Researcher: The site is a mostly helical surface where acidic side chains surround a patch of small and hydrophobic residues, so a binder must cover nonpolar surface without stranding the charges beside it. The target is a phosphopantetheine binding protein from Actinomycetes, and the binder is a nanobody, with each chain numbered sequentially.

Target: MDDMLVSGSAPASSQDDLRRWLTARVADYLECPAEGIDPLVPLGEYGLDSVVALAVAGEIEDHLNVTLDSTVLWDHPSIDALARYLHPTD

Starting nanobody: QVQLQESGGGLVQAGGSLRLSCAASGSDLRRYATGWYRQAPGKQRELLASIISRSFTEYADSVKDRFTISRDNAKNTVYLQINSLKPEDTAVYYCNSGRITRFGLGEEYWGQGTQVTVSS

Computed backbone of the complex, before any changes:
């Protein structure tokens, strides 16, 4: 049967999906192409202010149905760091 | 274009409550920071509360224990619950939404306001 208990479901692909989603959301706020955003670069270097950081955090809350501290983008300041924090998989 | 329509004002006795609504059309309020303001006769418009998301809200000190801002994304509407009303709260209440950009708030839109009158 189509057993949904496939062990080893692809958590890395989930984290990768989250990275792509985050990149798209940040690109939209920056009004630039997604390829212009390096997921390893701290988002503050792209000129994001605190209002945009809170907006991104709020979108993450809605997307993942979680609650985040207002400091989450300062505590995890790049897309890569944020994705690892939100989806901690190896 | 974004259009904002306030509703829910009216005449209320001191100690009473109202729920003000700011319904938006023409854009998704999740991309916007939305604030409630009020303006009494002869006074400047003052910011009361703002919302970016359900977890990220701010309040003026003068109202933070009595007013609550919230947003219903499905209805594309921001609310202001105003409790323990005092005659000093009598004003026209406005909502304002500004698009969130990396430079701060971009284009801003205002509603036409809803009157709240608190009798003693």
């Amino acid at each position: 049967m189509d057993d949904m208990l496939v062990s080893g479901s692809a958590p890395a692909s989930s984290q990768d999906d989250l990275r792509r989603w985050l990149t798209a959301r940040v690109a939209d706020y920056l009004e630039c192409p997604a390829e212009g955003i390096d997921p390893l670069v701290p988002l503050g270097e792209y000129g994001l202010d605190s209002v945009v950081a809170l907006a991104v955090a709020g979108e993450i809350e809605d997307h993942l149905n979680v609650t985040l501290d207002s400091t989450v983008l300062w505590d995890h300041p790049s897309i890569d760091a944020l994705a690892r924090y939100l989806h901690p998989t190896d | 274009q974004v259009q904002l329509q306030e509703s829910g004002g009216g005449l209320v006795q001191a100690g009473g409550s109202l729920r003000l609504s700011c319904a938006a059309s023409g854009s998704d309020l999740r991309r916007y920071a939305t604030g409630w303001y009020r303006q009494a006769p002869g006074k400047q418009r003052e910011l009361l509360a703002s919302i970016i998301s359900r977890s990220f809200t701010e309040y003026a000190d003068s109202v933070k224990d009595r007013f609550t801002i919230s947003r219903d994304n499905a209805k594309n509407t921001v609310y202001l619950q105003i409790n323990s009303l005092k005659p000093e709260d009598t004003a026209v209440y406005y909502c304002n939404s500004g698009r969130i950009t990396r430079f701060g708030l971009g284009e801003e839109y205002w509603g036409q306001g809803t009157q709240v009158t608190v009798s003693s």

Modeller: All structures and binding effects here are computed predictions, not laboratory measurements. At the start, the binder's CDR2 covers the target helix from L54 to D62, while I100 in CDR3 rests against target Y29, V51, V52 and A55.

Researcher: How does the mutant with S55Y, T101S and G104S fare against that starting design?

Modeller: It is predicted to fare far worse. Binder S55 in CDR2 hydrogen-bonds to target E61, while in CDR3 the G104 backbone bonds to target D49 and T101 only grazes the surface. The mutant has no reliable placement, so its contacts are unknown. Tyrosine may be too bulky to replace serine's short-range bond.

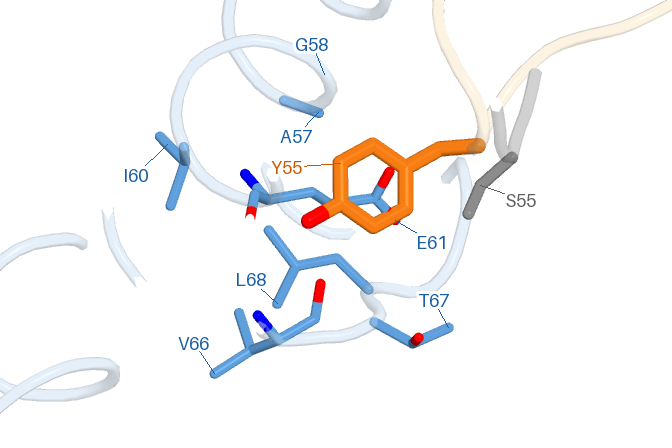
S55Y laid onto the earlier design's pose near target G58, E61 and L68, with the old side chain gray, the new one orange and target residues blue. The close-ups each come from a single predicted structure, whose polar contacts are dashed; the text counts only contacts that most of the models share.

Researcher: Are I52N and G104L expected to enhance or reduce affinity?

Modeller: They are expected to reduce it greatly, leaving no dependable pose. Binder I52 in CDR2 lies against target L54 and A55, which offer asparagine's amide no side-chain partner. Leucine could also restrict the backbone that G104 presents to target D49.

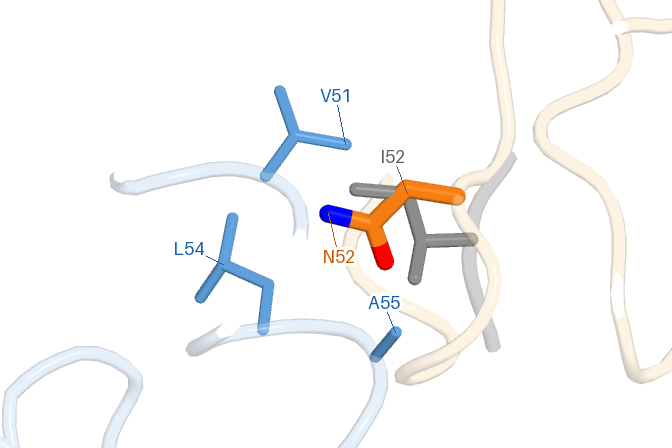
I52N laid onto the earlier design's pose beside target V51, L54 and A55.

Researcher: What happens to binding with R31V and F56L?

Modeller: It likely goes down, and the placement becomes uncertain. Binder R31 in CDR1 sits near the like charge of target R25 but forms a salt bridge with target D28, which valine cannot do. Binder F56 in CDR2 spreads over target L54, A57, G58, E61, D69 and S70, and leucine may cover less of that patch.

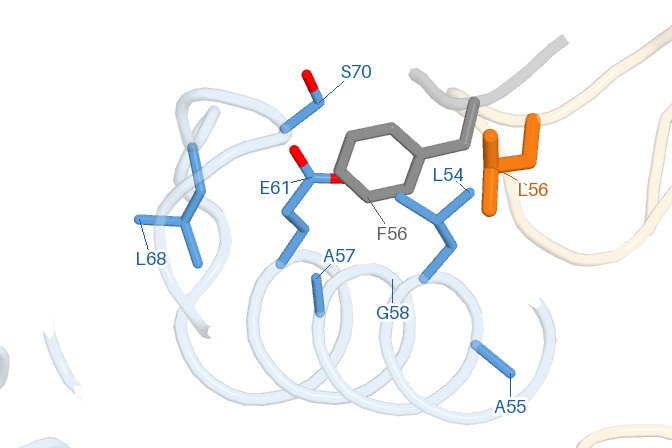
F56L near target L54, A57, G58, E61 and S70.

Researcher: Do S53G and F103H tend to improve or spoil binding?

Modeller: They tend to improve it in the predictions, and this mutant becomes the current lead. Binder S53 sits against target G58, which glycine only brushes. In CDR3, position 103 trades a faint touch on target D49 for one on E31. Binder F56 leaves target D69, but binder R54 gains a hydrogen bond to the target E61 backbone. Removing the serine side chain may let CDR2 settle against the helix, though neither change is tested alone.

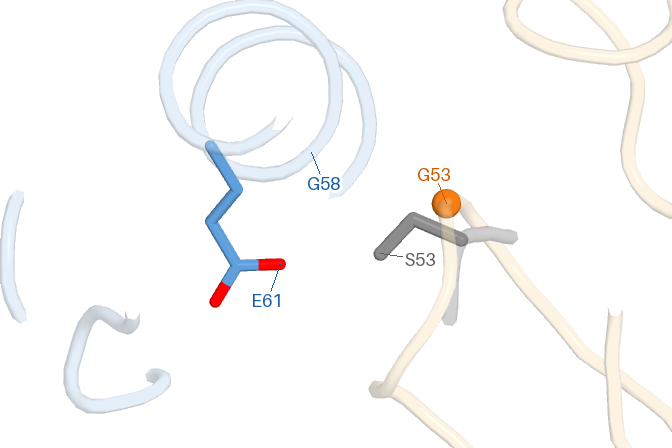
S53G opposite target G58 and E61.

Researcher: After S55N and T101K, does binding go down?

Modeller: Yes, predicted binding falls. Binder N55 loses serine's bond to target E61. Binder K101 gains a salt bridge with target E31, as does binder R31 with E59, while binder R102 exchanges its bond to the target L30 backbone for one to Y29. The new charge pairs apparently fail to repay what is disturbed.

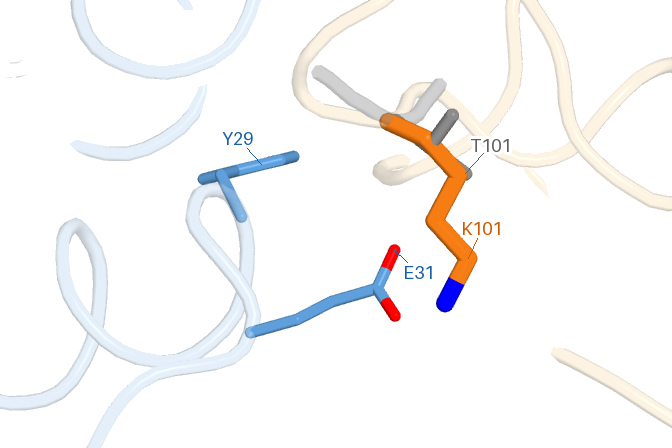
T101K beside target Y29 and E31.

Researcher: How does F56R with R99D compare with the current lead?

Modeller: It is predicted to fare far worse, with no trustworthy pose. Arginine puts a charge where the binder's F56 ring covers largely nonpolar surface. Binder R99 in CDR3 pairs with target D28, and aspartate would face it with a like charge.

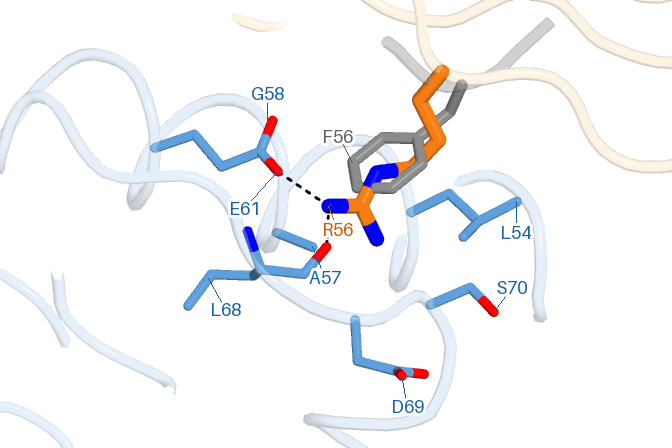
F56R near target L54, A57, G58 and E61.

Researcher: Should R30Y and R54H enhance affinity or reduce it?

Modeller: They are expected to reduce it. In CDR1, binder position 30 shifts from target D62 to E59. In CDR2, histidine keeps R54's contact with target E61 and bonds to D62, but loses the hydrogen bonds to the backbone of E61 and V66. Those probably need arginine's reach and multiple donors.

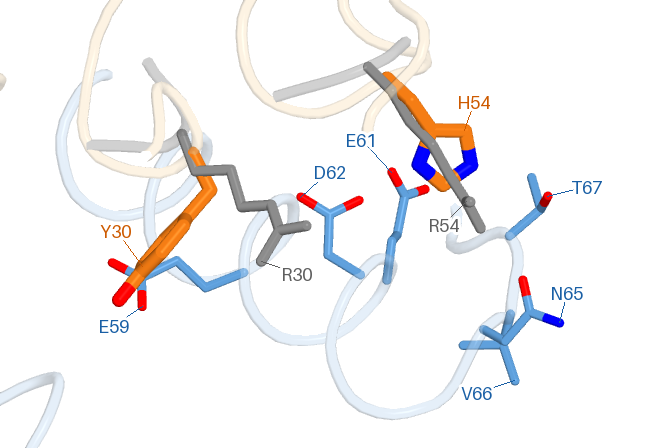
R54H and R30Y near target E59, E61, D62 and V66.

Researcher: What do R30K and R99E do to binding?

Modeller: It likely stays put, and the current lead is kept. Binder R30's contact with target D62 and R99's salt bridge with target D28 both disappear, with nothing lasting in their place. Both seem dispensable, which suggests that the F56R and R99D mutant suffers mainly from losing its ring.

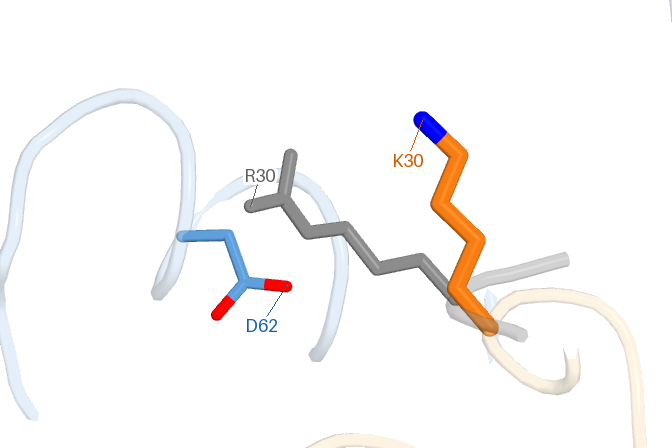
R30K beside target D62.

Researcher: Would R54Y with H103K improve binding or spoil it?

Modeller: The pair is predicted to spoil it badly, and no clear pose emerges. Tyrosine is unlikely to reproduce binder R54's bonds to the target backbone at E61 and V66. Binder H103 only skims target E31, so its contacts say little about lysine's part.

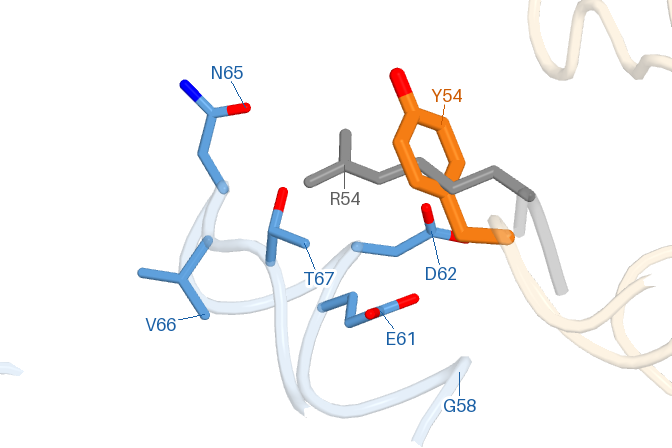
R54Y near target E61, D62, N65 and V66.

Researcher: Does binding drop with R54K, S55G and F56L?

Modeller: Yes, the predicted drop is large, and the placement is unreliable. These changes replace the CDR2 stretch that surrounds target E61. Lysine keeps the charge without arginine's spread of donors, glycine lacks serine's hydroxyl, and leucine lacks the flat ring. Their separate costs are unknown.

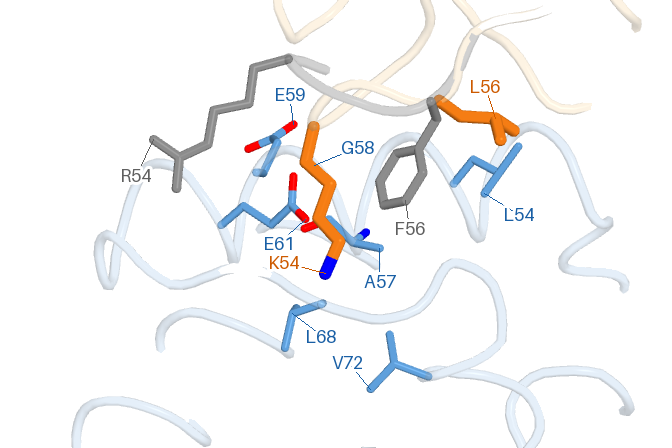
R54K and F56L laid onto the earlier design's pose near target L54, G58, E61 and L68.

Researcher: How does the mutant carrying R31K, R54Y and F56K fare?

Modeller: Far worse in the predictions, without a settled pose. Lysine could in principle keep binder R31's pairing with target D28. I suspect the other changes more, since they remove R54's backbone-binding group and put a charge where F56 covers target L54 and A57.

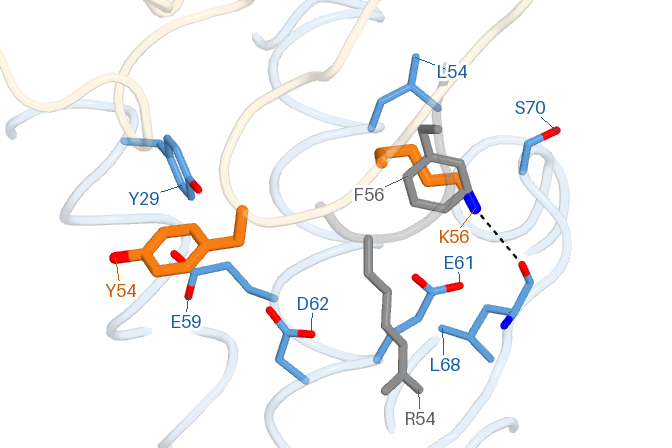
F56K and R54Y near target L54, E61, D62 and S70.

Researcher: Is R31W with T101Y likely to enhance or reduce affinity?

Modeller: A large reduction is expected. Binder W31 leans on target E59, giving up the salt bridge with D28. Binder Y101 makes only glancing contact with target Y29, E31 and V52, and binder R102 loses its bond to the L30 backbone. The rings seem to add bulk with little useful packing.

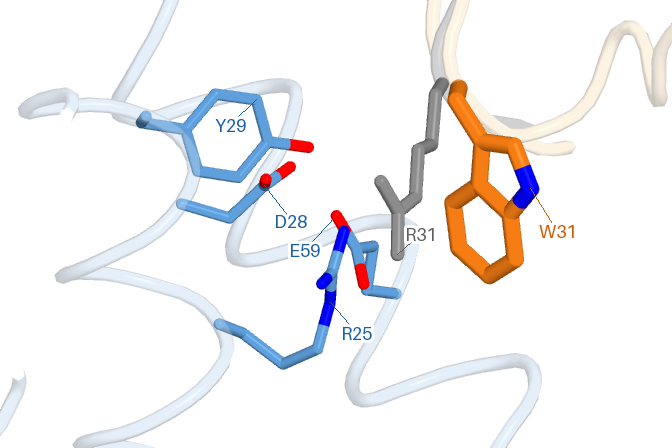
R31W near target R25, D28, Y29 and E59.

Researcher: Where does binding go with F56S and T101R?

Modeller: It likely goes far down. Of the patch under binder F56, serine keeps only target L54, and binder S55 lets go of E61. Binder R101 lies against target E31 and engages D28 through a salt bridge and a backbone bond, while binder R31 switches from D28 to E59 and R102 bonds to Y29 in place of L30. Added polar contacts apparently cannot replace the ring's coverage.

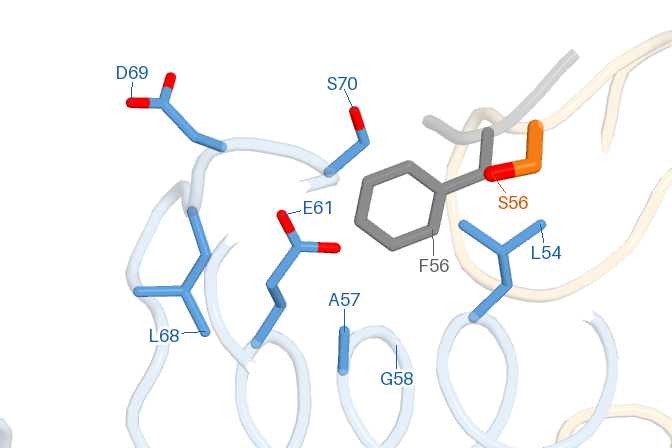
F56S near target L54, A57, G58 and E61.

Researcher: Do I52W and S55G tend to help or harm binding?

Modeller: They are predicted to harm it severely, with no credible placement. Tryptophan is hydrophobic but may be too large for binder I52's space against target L54 and A55. Glycine removes the hydroxyl that bonds to target E61.

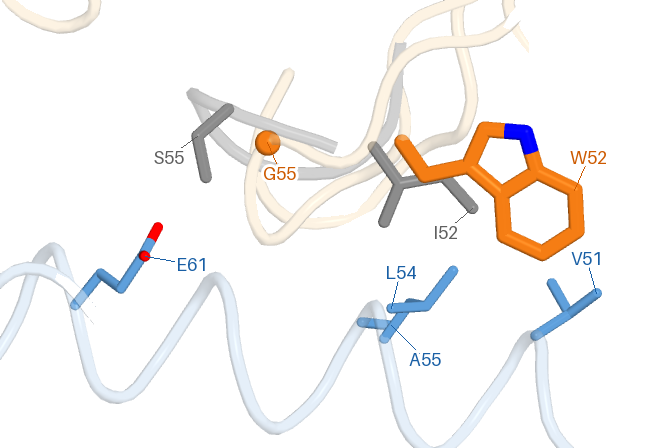
I52W and S55G laid onto the earlier design's pose near target V51, L54, A55 and E61.

Researcher: Does binding weaken with R54L and R102Y?

Modeller: Yes, it is predicted to weaken greatly, and the pose is unresolved. Leucine's side chain cannot donate binder R54's hydrogen bonds. Binder R102 in CDR3 rests on target L30 and bonds to its backbone, and what tyrosine does there remains unknown.

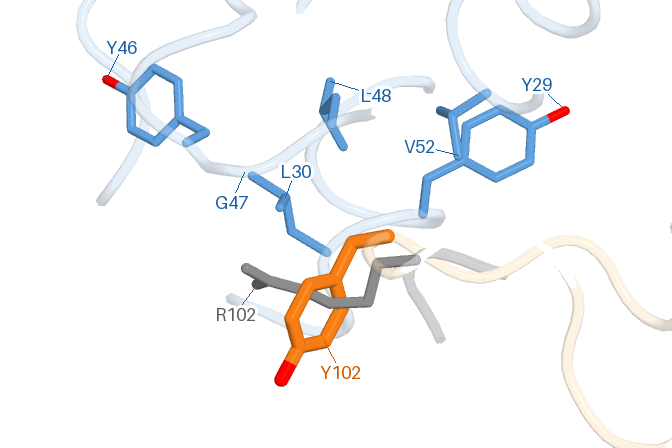
R102Y near target Y29, L30, Y46 and V52.

Researcher: How do I52V and S55R fare against the current lead?

Modeller: They are predicted to fare worse. Binder V52 still meets target L54 and A55. Binder R55 lies along target E61, forms a salt bridge with it and bonds to the L68 backbone. Binder R54 also pairs with E61, while R102 loses its bond to target L30. These contacts don't explain the decline well, though valine may fill the space less snugly.

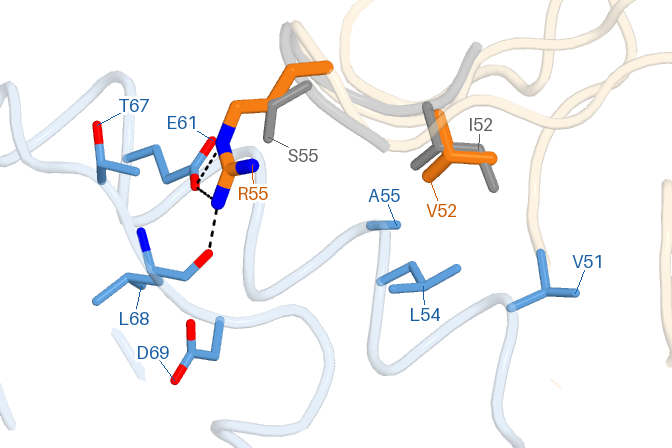
I52V and S55R near target L54, A55, E61 and L68.

Researcher: Are T34N and R102I expected to be enhancing or reducing?

Modeller: They are expected to enhance affinity, and this mutant becomes the current lead. Binder position 34 in CDR1 has no lasting target contact either way. Binder I102 gives up arginine's backbone bond but still rests on target L30. A hydrophobic side chain may suit that leucine without the cost of partly burying a charge, although T34N could contribute indirectly.

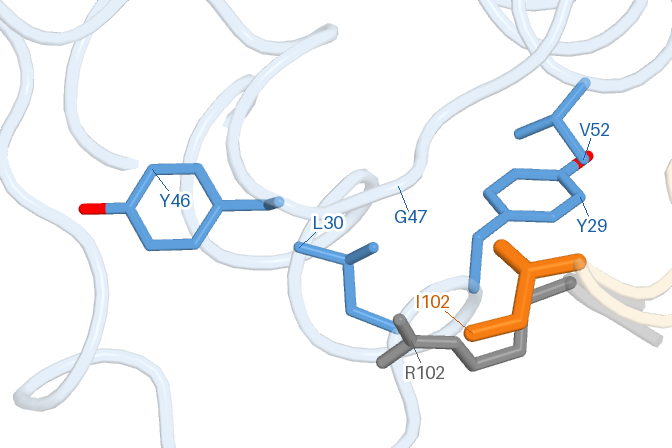
R102I near target Y29, L30 and V52.

Researcher: What happens with the binder changes D28S, R99F and E107P?

Modeller: Binding likely goes up, so these are carried forward into the current lead. None of these positions holds a steady target contact before or after, including R99 at this stage, so contacts don't explain the gain. Proline may stiffen CDR3, and removing two acidic residues may ease the approach to an acidic target.

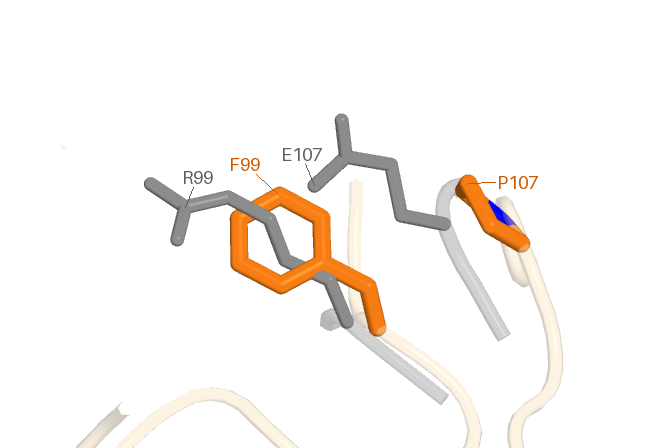
R99F and E107P, with no target residue close enough to be drawn.

Researcher: Do I52A, F56M and I102L improve binding or spoil it?

Modeller: They are predicted to spoil it badly, leaving no convincing pose. All stay nonpolar, but alanine offers less to target L54 and A55, methionine replaces a rigid ring with a flexible chain, and leucine branches differently against target L30. Shape probably matters as well as hydrophobicity.

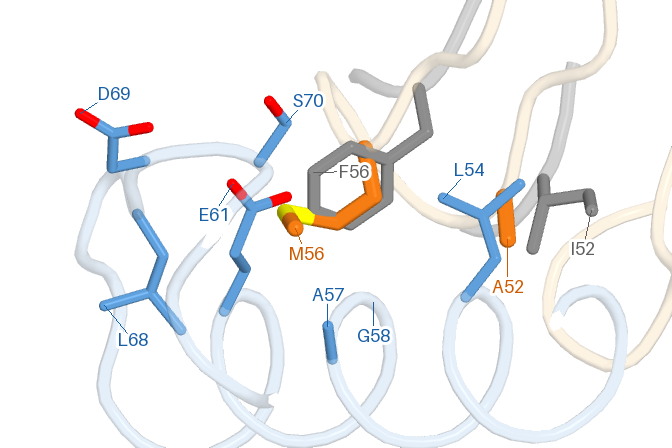
F56M and I52A near target L54, A57, G58 and E61.

Researcher: Which design is best overall?

Modeller: The one carrying S53G, F103H, T34N, R102I, D28S, R99F and E107P. It is predicted to bind far better than the start, with a confidently modelled interface.

Final nanobody: QVQLQESGGGLVQAGGSLRLSCAASGSSLRRYANGWYRQAPGKQRELLASIIGRSFTEYADSVKDRFTISRDNAKNTVYLQINSLKPEDTAVYYCNSGFITIHGLGPEYWGQGTQVTVSS

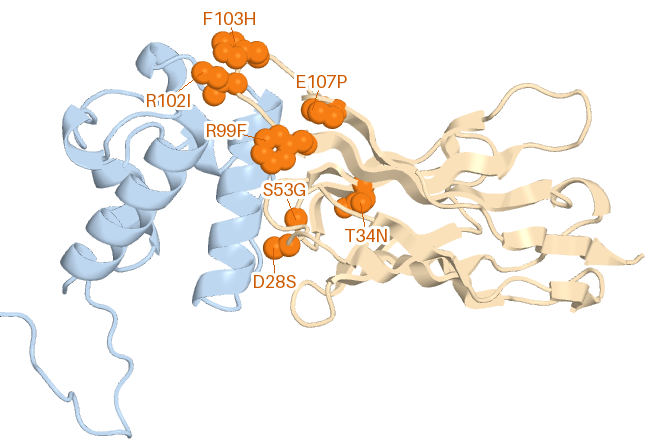
The whole final complex, with the target pale blue, the binder pale orange and side chains that differ from the start as orange spheres.

Researcher: What does this target want from a binder?

Modeller: The predictions favor a CDR2 fitted closely to the helix. Binder I52 supplies a medium-sized branched hydrophobe for target L54 and A55, and F56 a flat ring over L54, A57 and G58. Binder R54 reaches the target backbone at E61 and V66, and in the final design also D62 and N65. Binder S55 offers a small hydroxyl to target E61, with glycine accepted at binder position 53.

In CDR3, they favor hydrophobic side chains, with binder I100 on target V51, V52 and A55, and I102 on L30. In CDR1, binder R31 pairs with target D28, while R30's final pairing with E59 may be less important.

They disfavor replacing binder I52, R54, S55 or F56, even conservatively, and no mutant altering R31, T101 or G104 comes out ahead. Changes always come in groups, so these preferences are inferences, but the predictions consistently argue against trading the CDR2 fit for extra salt bridges.